# Minibinder variants against phosphoenolpyruvate protein kinase

The target is phosphoenolpyruvate protein kinase from Betaproteobacteria.

Target sequence: MSEVLRLALSPAIVRNALRVALVVGTILNLINQGTPLISGEAVSWFHVFLNYLVPYCVSSYSAASHERARRRAG

Starting binder sequence: DPPDEDEVLFVMIIVHVIVQTAKQTAQKAVKKAPGISESTAKRITKGAVKSAVKTARRIVKRSRIRRGDEVFHFVDTLEEFNFALVN

The two are predicted to dock like this:
């Protein structure tokens, strides 16, 4: 198991990744899914999910890799 | 130190939205263009991501936030993820 994956599970990184994911995902869903909701078309729940999952993964991985680099430097 | 952390999160949110919106807009535009090969569609989408990443890096530099190195690393990670997902 890589150190980055272990760090990505730490409570502080998870908390910050969730904050980023909730805000970014909500904004992206409003921008990209608002038209189907207004027109009554089926909302793609897969895209709704991805708009939260991708920012979470990016944020958690970025924080973990940055923390690993910081620990190696110090 | 909530001011430093909130500032970092705010800039991360802005740059993430910019990059993802550019990617998703390019993907939608490519989907509407019949006859475009998958290779060309990927190239157009990657170009949009690269342009948005340049803008994101400029925003981080202009913000002059205290933990800017962390946000630059975030932008690099965001670019990497978007290129991997497009491939």
């Amino acid at each position: 198991m890589s150190e980055v994956l272990r760090l990505a599970l730490s409570p502080a990184i998870v908390r910050n990744a969730l904050r980023v994911a909730l805000v970014v995902g909500t904004i992206l869903n409003l921008i990209n899914q608002g038209t189907p909701l207004i027109s009554g078309e089926a909302v793609s729940w897969f895209h709704v999910f991805l708009n939260y999952l991708v920012p979470y993964c990016v944020s958690s991985y970025s924080a973990a890799s940055h923390e690993r680099a910081r620990r190696r430097a110090g | 130190d909530p001011p430093d952390e909130d500032e970092v999160l705010f800039v991360m949110i802005i740059v993430h939205v910019i990059v993802q919106t550019a990617k998703q807009t390019a993907q939608k535009a490519v989907k509407k263009a019949p006859g475009i090969s998958e290779s060309t569609a990927k190239r157009i989408t990657k170009g949009a991501v690269k342009s948005a990443v340049k803008t994101a890096r400029r925003i981080v530099k202009r913000s002059r936030i205290r933990r800017g190195d962390e946000v630059f690393h975030f932008v690099d990670t965001l670019e990497e993820f978007n290129f991997a997902l497009v491939n």

All structures and binding effects described here are predicted by computation rather than measured.

## T77D and F81L

Together, T77D and F81L weaken predicted binding relative to the starting design. Both lie in binder helix 3. Asp77 forms a hydrogen bond to target Ser62 and reaches Tyr61, but loses the contact that threonine makes with Val58. Phe81 spans target Cys57, Val58 and Tyr61, whereas leucine retains only Val58. The new hydrogen bond apparently does not repay the lost nonpolar contact.

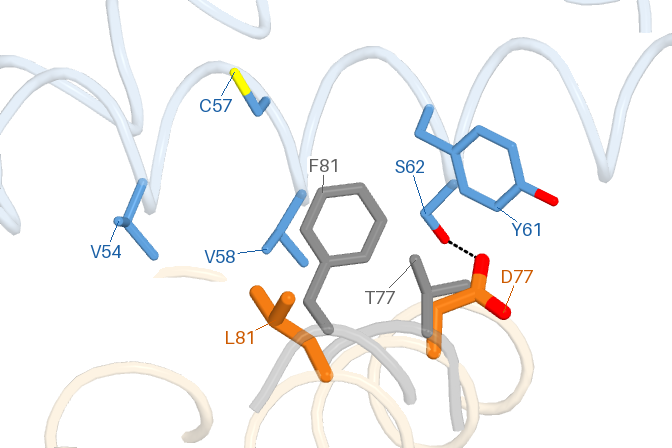
T77D and F81L near target Cys57, Val58, Tyr61 and Ser62, with old side chains in gray, new ones in orange and target residues in blue. Here and below, any dashes link polar atoms that lie close in one sampled model; the discussion ignores those that don't recur across predictions.

## V17L

Predicted binding is essentially unchanged by V17L. In binder helix 1, Val17 touches target Ile27, and the longer leucine also reaches Val24 and Leu28. This hydrophobic patch accommodates the extra bulk without evident benefit, so valine stays.

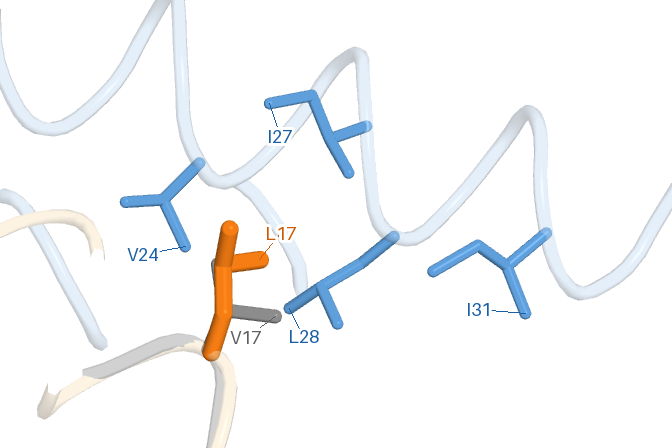
V17L beside target Val24, Ile27, Leu28 and Ile31.

## Q20K, E70H and F74Y

The combination of Q20K, E70H and F74Y gives weaker predicted binding. Originally, binder Gln20 lies against target Leu28, Glu70 against His66, and Phe74 against Val58, Ser59 and Ser62. The variant cannot be placed reliably, so its contacts are unknown. A charged lysine beside leucine is one plausible cost.

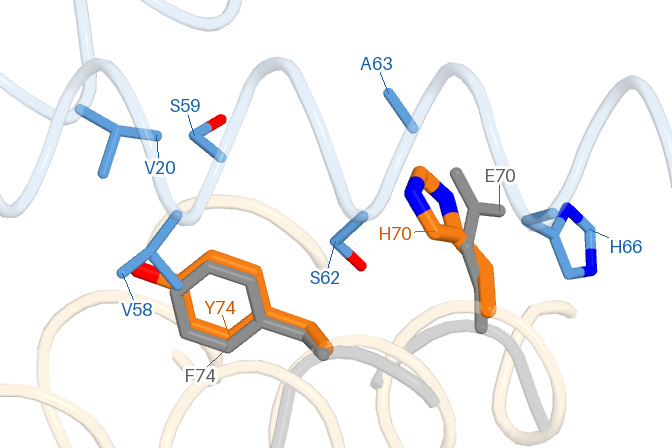
F74Y and E70H near target Val58, Ser59, Ser62 and His66.

## E5I and D69V

With E5I and D69V, predicted binding is weaker. Binder Glu5 and Asp69 form hydrogen bonds to target Asn16 and His66, respectively, which hydrocarbon side chains cannot make. Their loss may explain the decline, although the modelled complex is too uncertain to confirm it. The starting design remains the best design so far.

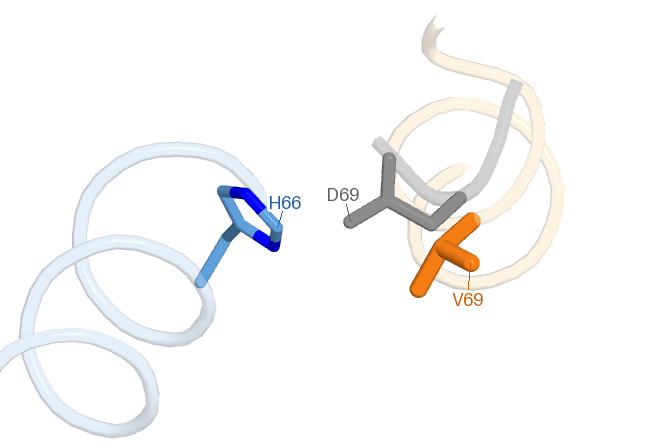
D69V next to target His66.

## H16T, Q20I and F74Y

Predicted binding strengthens with H16T, Q20I and F74Y. In binder helix 1, Thr16 keeps histidine's contacts with target Val24 and Pro55 but gives up Val58. Ile20 meets Leu28, as glutamine does, and adds Pro55. In helix 3, Tyr74 preserves the contacts of phenylalanine, including a backbone hydrogen bond to target Ser62. Binder Leu9 also gains contact with target Arg19 and Val20.

Compact, branched side chains plausibly suit the nonpolar surface around target Pro55, though this variant cannot apportion the gain. All three mutations are carried forward.

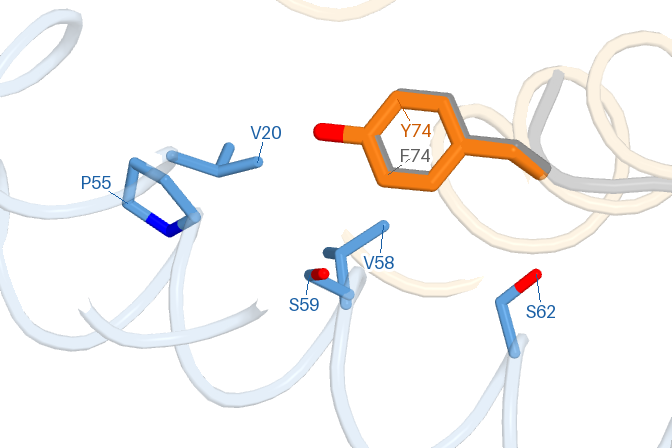
F74Y among target Val20, Pro55, Val58, Ser59 and Ser62.

## T77S and F81Y

Introducing T77S and F81Y makes predicted binding much weaker. Lacking threonine's methyl group, binder Ser77 only grazes target Val58, Tyr61 and Ser62. Tyr81 keeps Val58 and reaches Val54, but leaves Cys57 and Tyr61. Elsewhere, binder Val17, Ile20 and Leu85 lose target Val24, Pro55 and Val54, respectively, suggesting a looser fit along both helices. Both mutations are dropped.

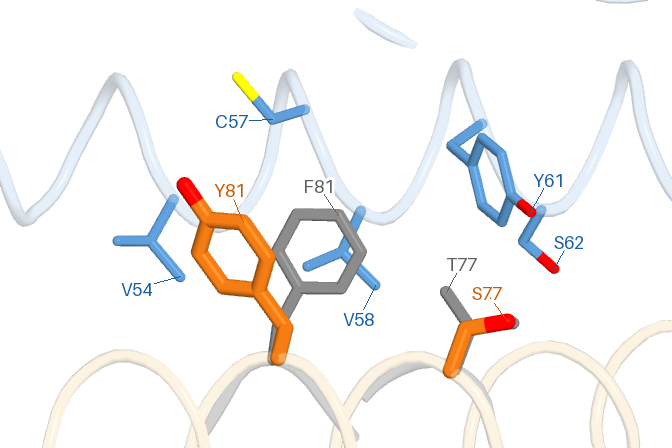
F81Y and T77S near target Val54, Cys57, Val58, Tyr61 and Ser62.

## L9F, I13F and F81D

The variant carrying L9F, I13F and F81D shows far weaker predicted binding. In the best design so far, binder Leu9 meets target Arg19 and Val20, Ile13 meets Val23 and Val24, and Phe81 covers Cys57, Val58 and Tyr61. No dependable arrangement emerges for the variant. The new rings may crowd helix 1, and aspartate would put a charge on a largely nonpolar patch.

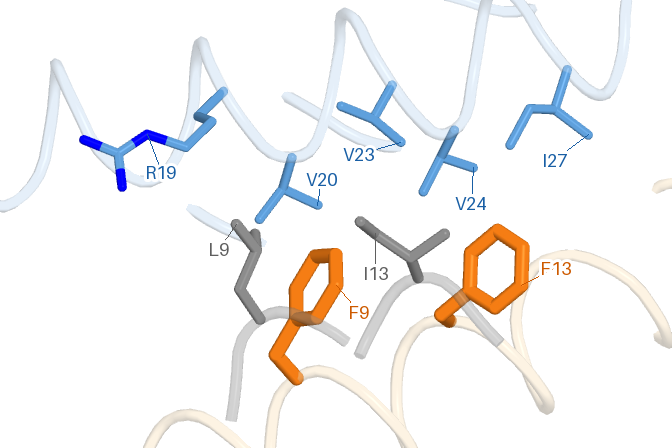
I13F and L9F facing target Arg19, Val20, Val23, Val24 and Ile27.

## F81L

On its own, F81L weakens predicted binding. Binder Leu81 again keeps target Val58 while losing Cys57 and Tyr61, and a new contact between binder Thr77 and target Tyr61 does not compensate. Because leucine is also hydrophobic, the site appears to need the breadth of the phenyl ring. Phe81 is retained.

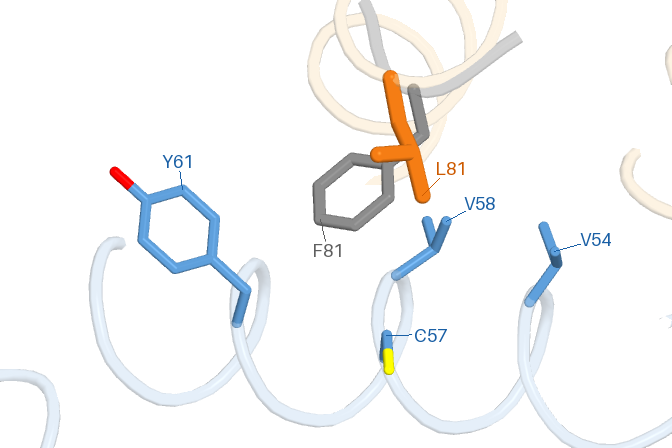
F81L beside target Val54, Cys57, Val58 and Tyr61.

## L78I and L85M

Weaker predicted binding follows from L78I and L85M. These helix 3 positions keep their target partners, Val58 and Val54 respectively, but binder Thr16 and Ile20 both lose target Pro55. The altered side-chain shapes may shift how helix 1 sits, even though the chemistry is conserved. Both leucines stay.

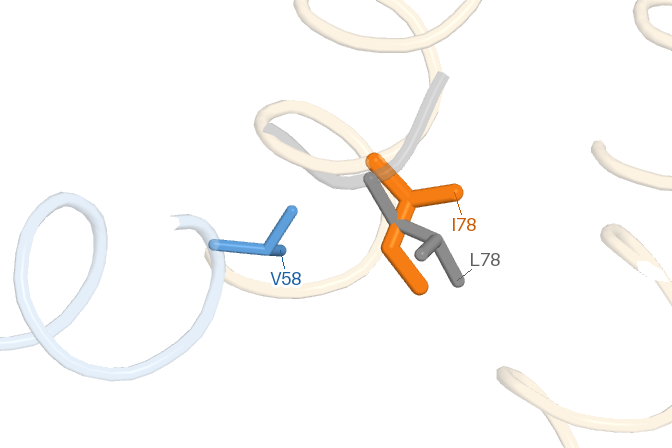
L78I next to target Val58.

## Y74F

The reversion Y74F leaves predicted binding about the same. Either ring rests against target Val58, Ser59 and Ser62, and the backbone hydrogen bond to Ser62 persists. The hydroxyl therefore seems dispensable, which points to H16T, Q20I or both as the source of the earlier gain. The best design so far keeps Tyr74.

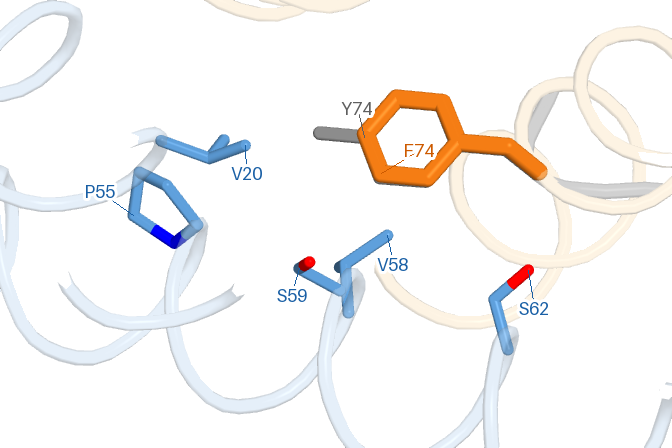
Y74F among target Val20, Pro55, Val58, Ser59 and Ser62.

## I20Y, E70F and Y74L

Predicted binding becomes much weaker with I20Y, E70F and Y74L. The mutations place larger rings where binder Ile20 meets target Leu28 and Pro55 and where Glu70 meets His66, while removing the ring that lies against Val58, Ser59 and Ser62. Poor shape matching is plausible, but the variant's position on the target is too uncertain to locate the problem. It is set aside.

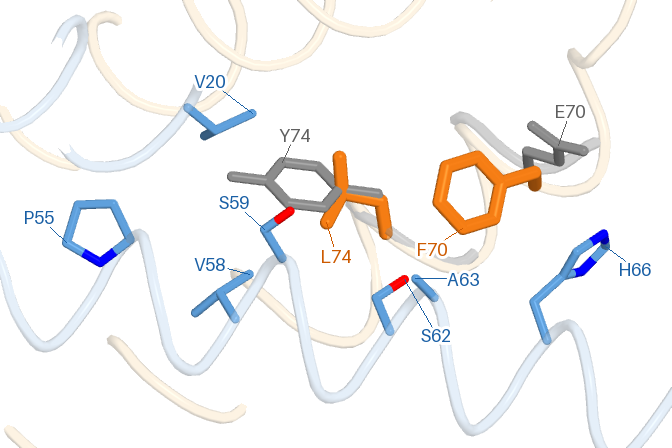
Y74L and E70F near target Val58, Ser59, Ser62 and His66.

## F10N and T77V

Paired, F10N and T77V yield stronger predicted binding. Valine replaces threonine's hydroxyl with a methyl group, and binder Val77 adds target Tyr61 to the existing Val58 and Ser62 contacts. A nonpolar side chain of the same shape plausibly fits better between a valine and an aromatic ring. Binder Leu9 also trades target Val20 for Asn16.

Binder position 10, in helix 1, has no lasting target contact as either residue, but an indirect contribution cannot be excluded. This variant becomes the best design so far.

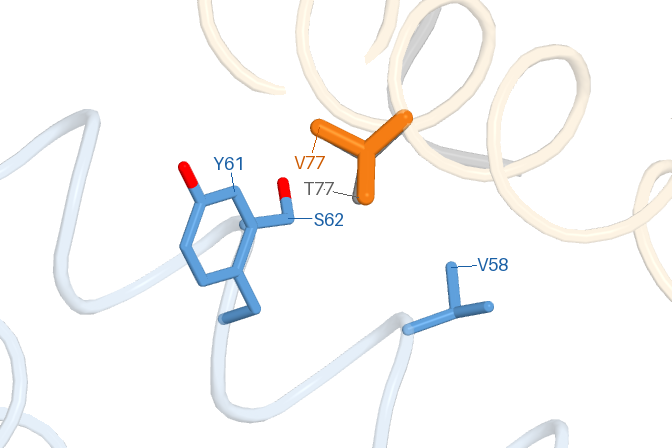
T77V beside target Val58, Tyr61 and Ser62.

## K28R, E70V and Y74N

Combining K28R, E70V and Y74N sharply weakens predicted binding. Binder Lys28 forms a hydrogen bond to target Asn32, which arginine only brushes. Val70 still meets target His66, while Asn74 keeps contact and a hydrogen bond with Ser62 but abandons Val58 and Ser59.

The salt bridge between binder Asp6 and target Arg19 also disappears, as do the contacts of binder Leu9 with target Asn16 and binder Leu85 with target Val54. Binder Arg67 comes close to the like-charged target Arg70. The disruption thus appears widespread, and none of the mutations is kept.

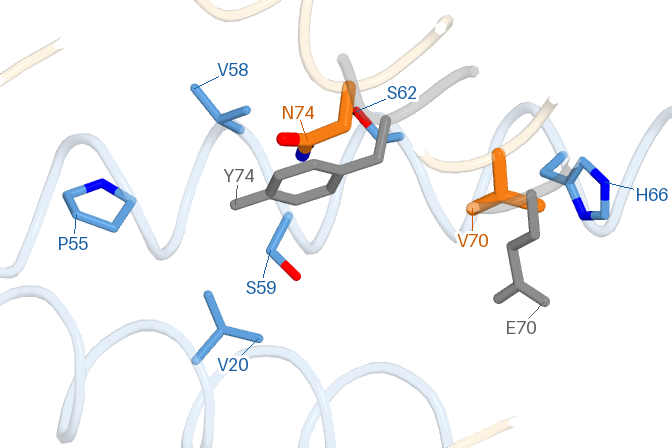
Y74N and E70V near target Val58, Ser59, Ser62 and His66.

## D1S

D1S produces much stronger predicted binding. The mutation removes a negative charge from the binder's N-terminal loop, where neither residue contacts the target consistently. Binder Ile13 gains target Val20, but the contacts do not account for an effect this large. Ser1 is carried forward.

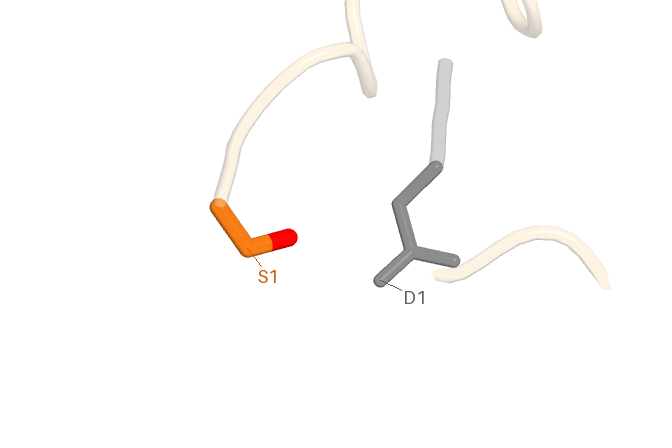
D1S, with the old binder laid onto the new pose and no target residue close enough to be drawn.

## V17P

V17P makes little difference to predicted binding. Binder Pro17 keeps valine's contacts with target Val24 and Ile27, while binder Ile13, Thr16 and Lys28 lose target Val20, Pro55 and Asn32, respectively. Proline usually distorts a helix, and the contacts do not explain why it costs so little here. Val17 remains.

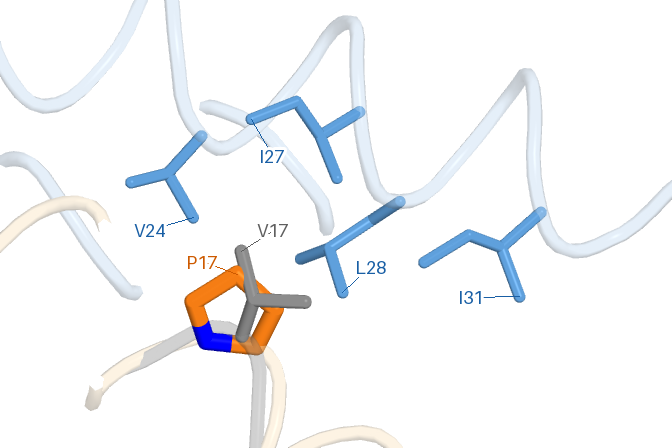
V17P beside target Val24, Ile27, Leu28 and Ile31.

## L9W, H73Y and V77N

With L9W, H73Y and V77N, predicted binding is far weaker. Binder Trp9 keeps target Arg19 but exchanges Asn16 for Val23. His73 forms hydrogen bonds to target Ser65 and the backbone of Ser62; tyrosine still touches both serines but loses these bonds and the His66 contact. Asn77 keeps target Tyr61 and bonds to Ser62 but leaves Val58, much as aspartate does.

Binder Glu5 also loses its hydrogen bond to target Asn16, and binder Ile13 loses target Val20. Each mutation could contribute to the decline, and all are discarded.

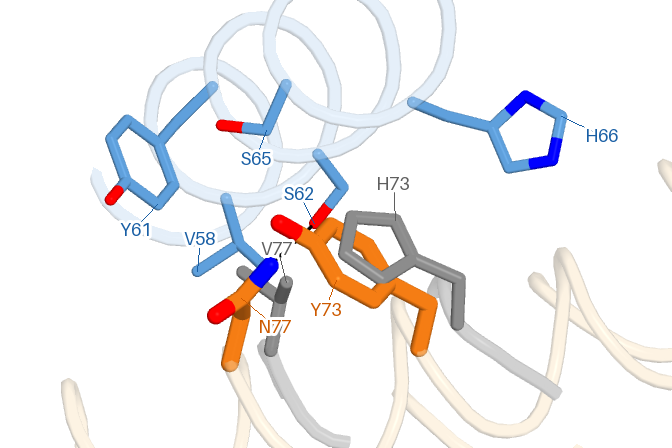
H73Y and V77N near target Val58, Tyr61, Ser62, Ser65 and His66.

## Y74A

Y74A alone greatly weakens predicted binding. Alanine makes only faint contact with target Val58 and Ser62 and none with Ser59. Binder Leu9, Ile13 and Thr16 also lose target Asn16, Val20 and Pro55, respectively. Since phenylalanine is tolerated here, the ring itself appears to be what helps seat both helices. Tyr74 is retained.

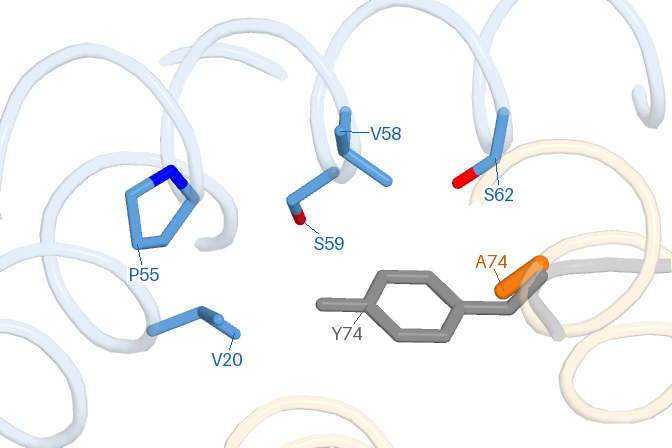
Y74A among target Val20, Pro55, Val58, Ser59 and Ser62.

## The final design

The best design overall carries D1S, F10N, H16T, Q20I, F74Y and T77V. Its predicted binding is much stronger than that of the starting design, and its interface is modelled with confidence.

Final binder sequence: SPPDEDEVLNVMIIVTVIVITAKQTAQKAVKKAPGISESTAKRITKGAVKSAVKTARRIVKRSRIRRGDEVFHYVDVLEEFNFALVN

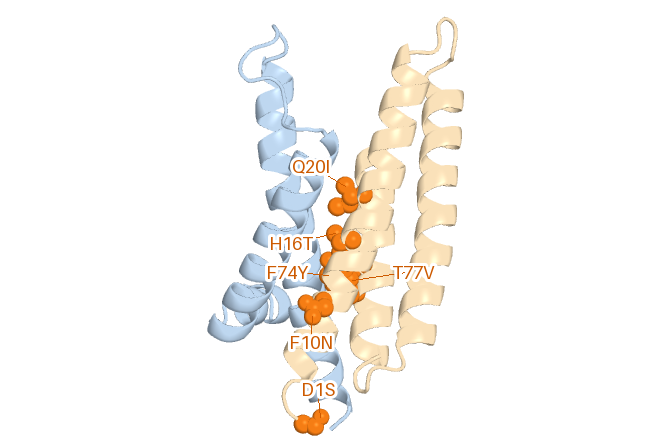
The final complex, with the target in pale blue, the binder in pale orange and the side chains that differ from the start as orange spheres.

## What the target wants from a binder

The predictions favor a largely nonpolar helix 3 face around target Val58. The clearest requirements are an aromatic ring at binder position 74, either phenylalanine or tyrosine, and phenylalanine rather than leucine at 81. Valine is favored at 77, with leucines at 78 and 85, although these changes are tested only in combination.

On helix 1, the predictions favor moderately sized side chains. Binder Leu9, Ile13, Thr16, Val17 and Ile20 cover the target stretch from Asn16 to Leu28, along with Pro55. Position 17 tolerates leucine or proline without gaining from either. Serine is preferred to aspartate at position 1, for reasons the contacts leave open.

Polar partners border this core. Binder Glu5, Asp6, Gln24 and Lys28 pair with target Asn16, Arg19, Asn51 and Asn32, respectively, while binder Asp69 bonds to target His66 and binder His73 to target Ser62 and Ser65.

The predictions disfavor removing the ring at binder position 74 or 81. Less directly, from variants with several mutations, they argue against large aromatics at 9, 13 and 20, against aspartate, asparagine or serine at 77, and against giving up the bordering hydrogen bonds.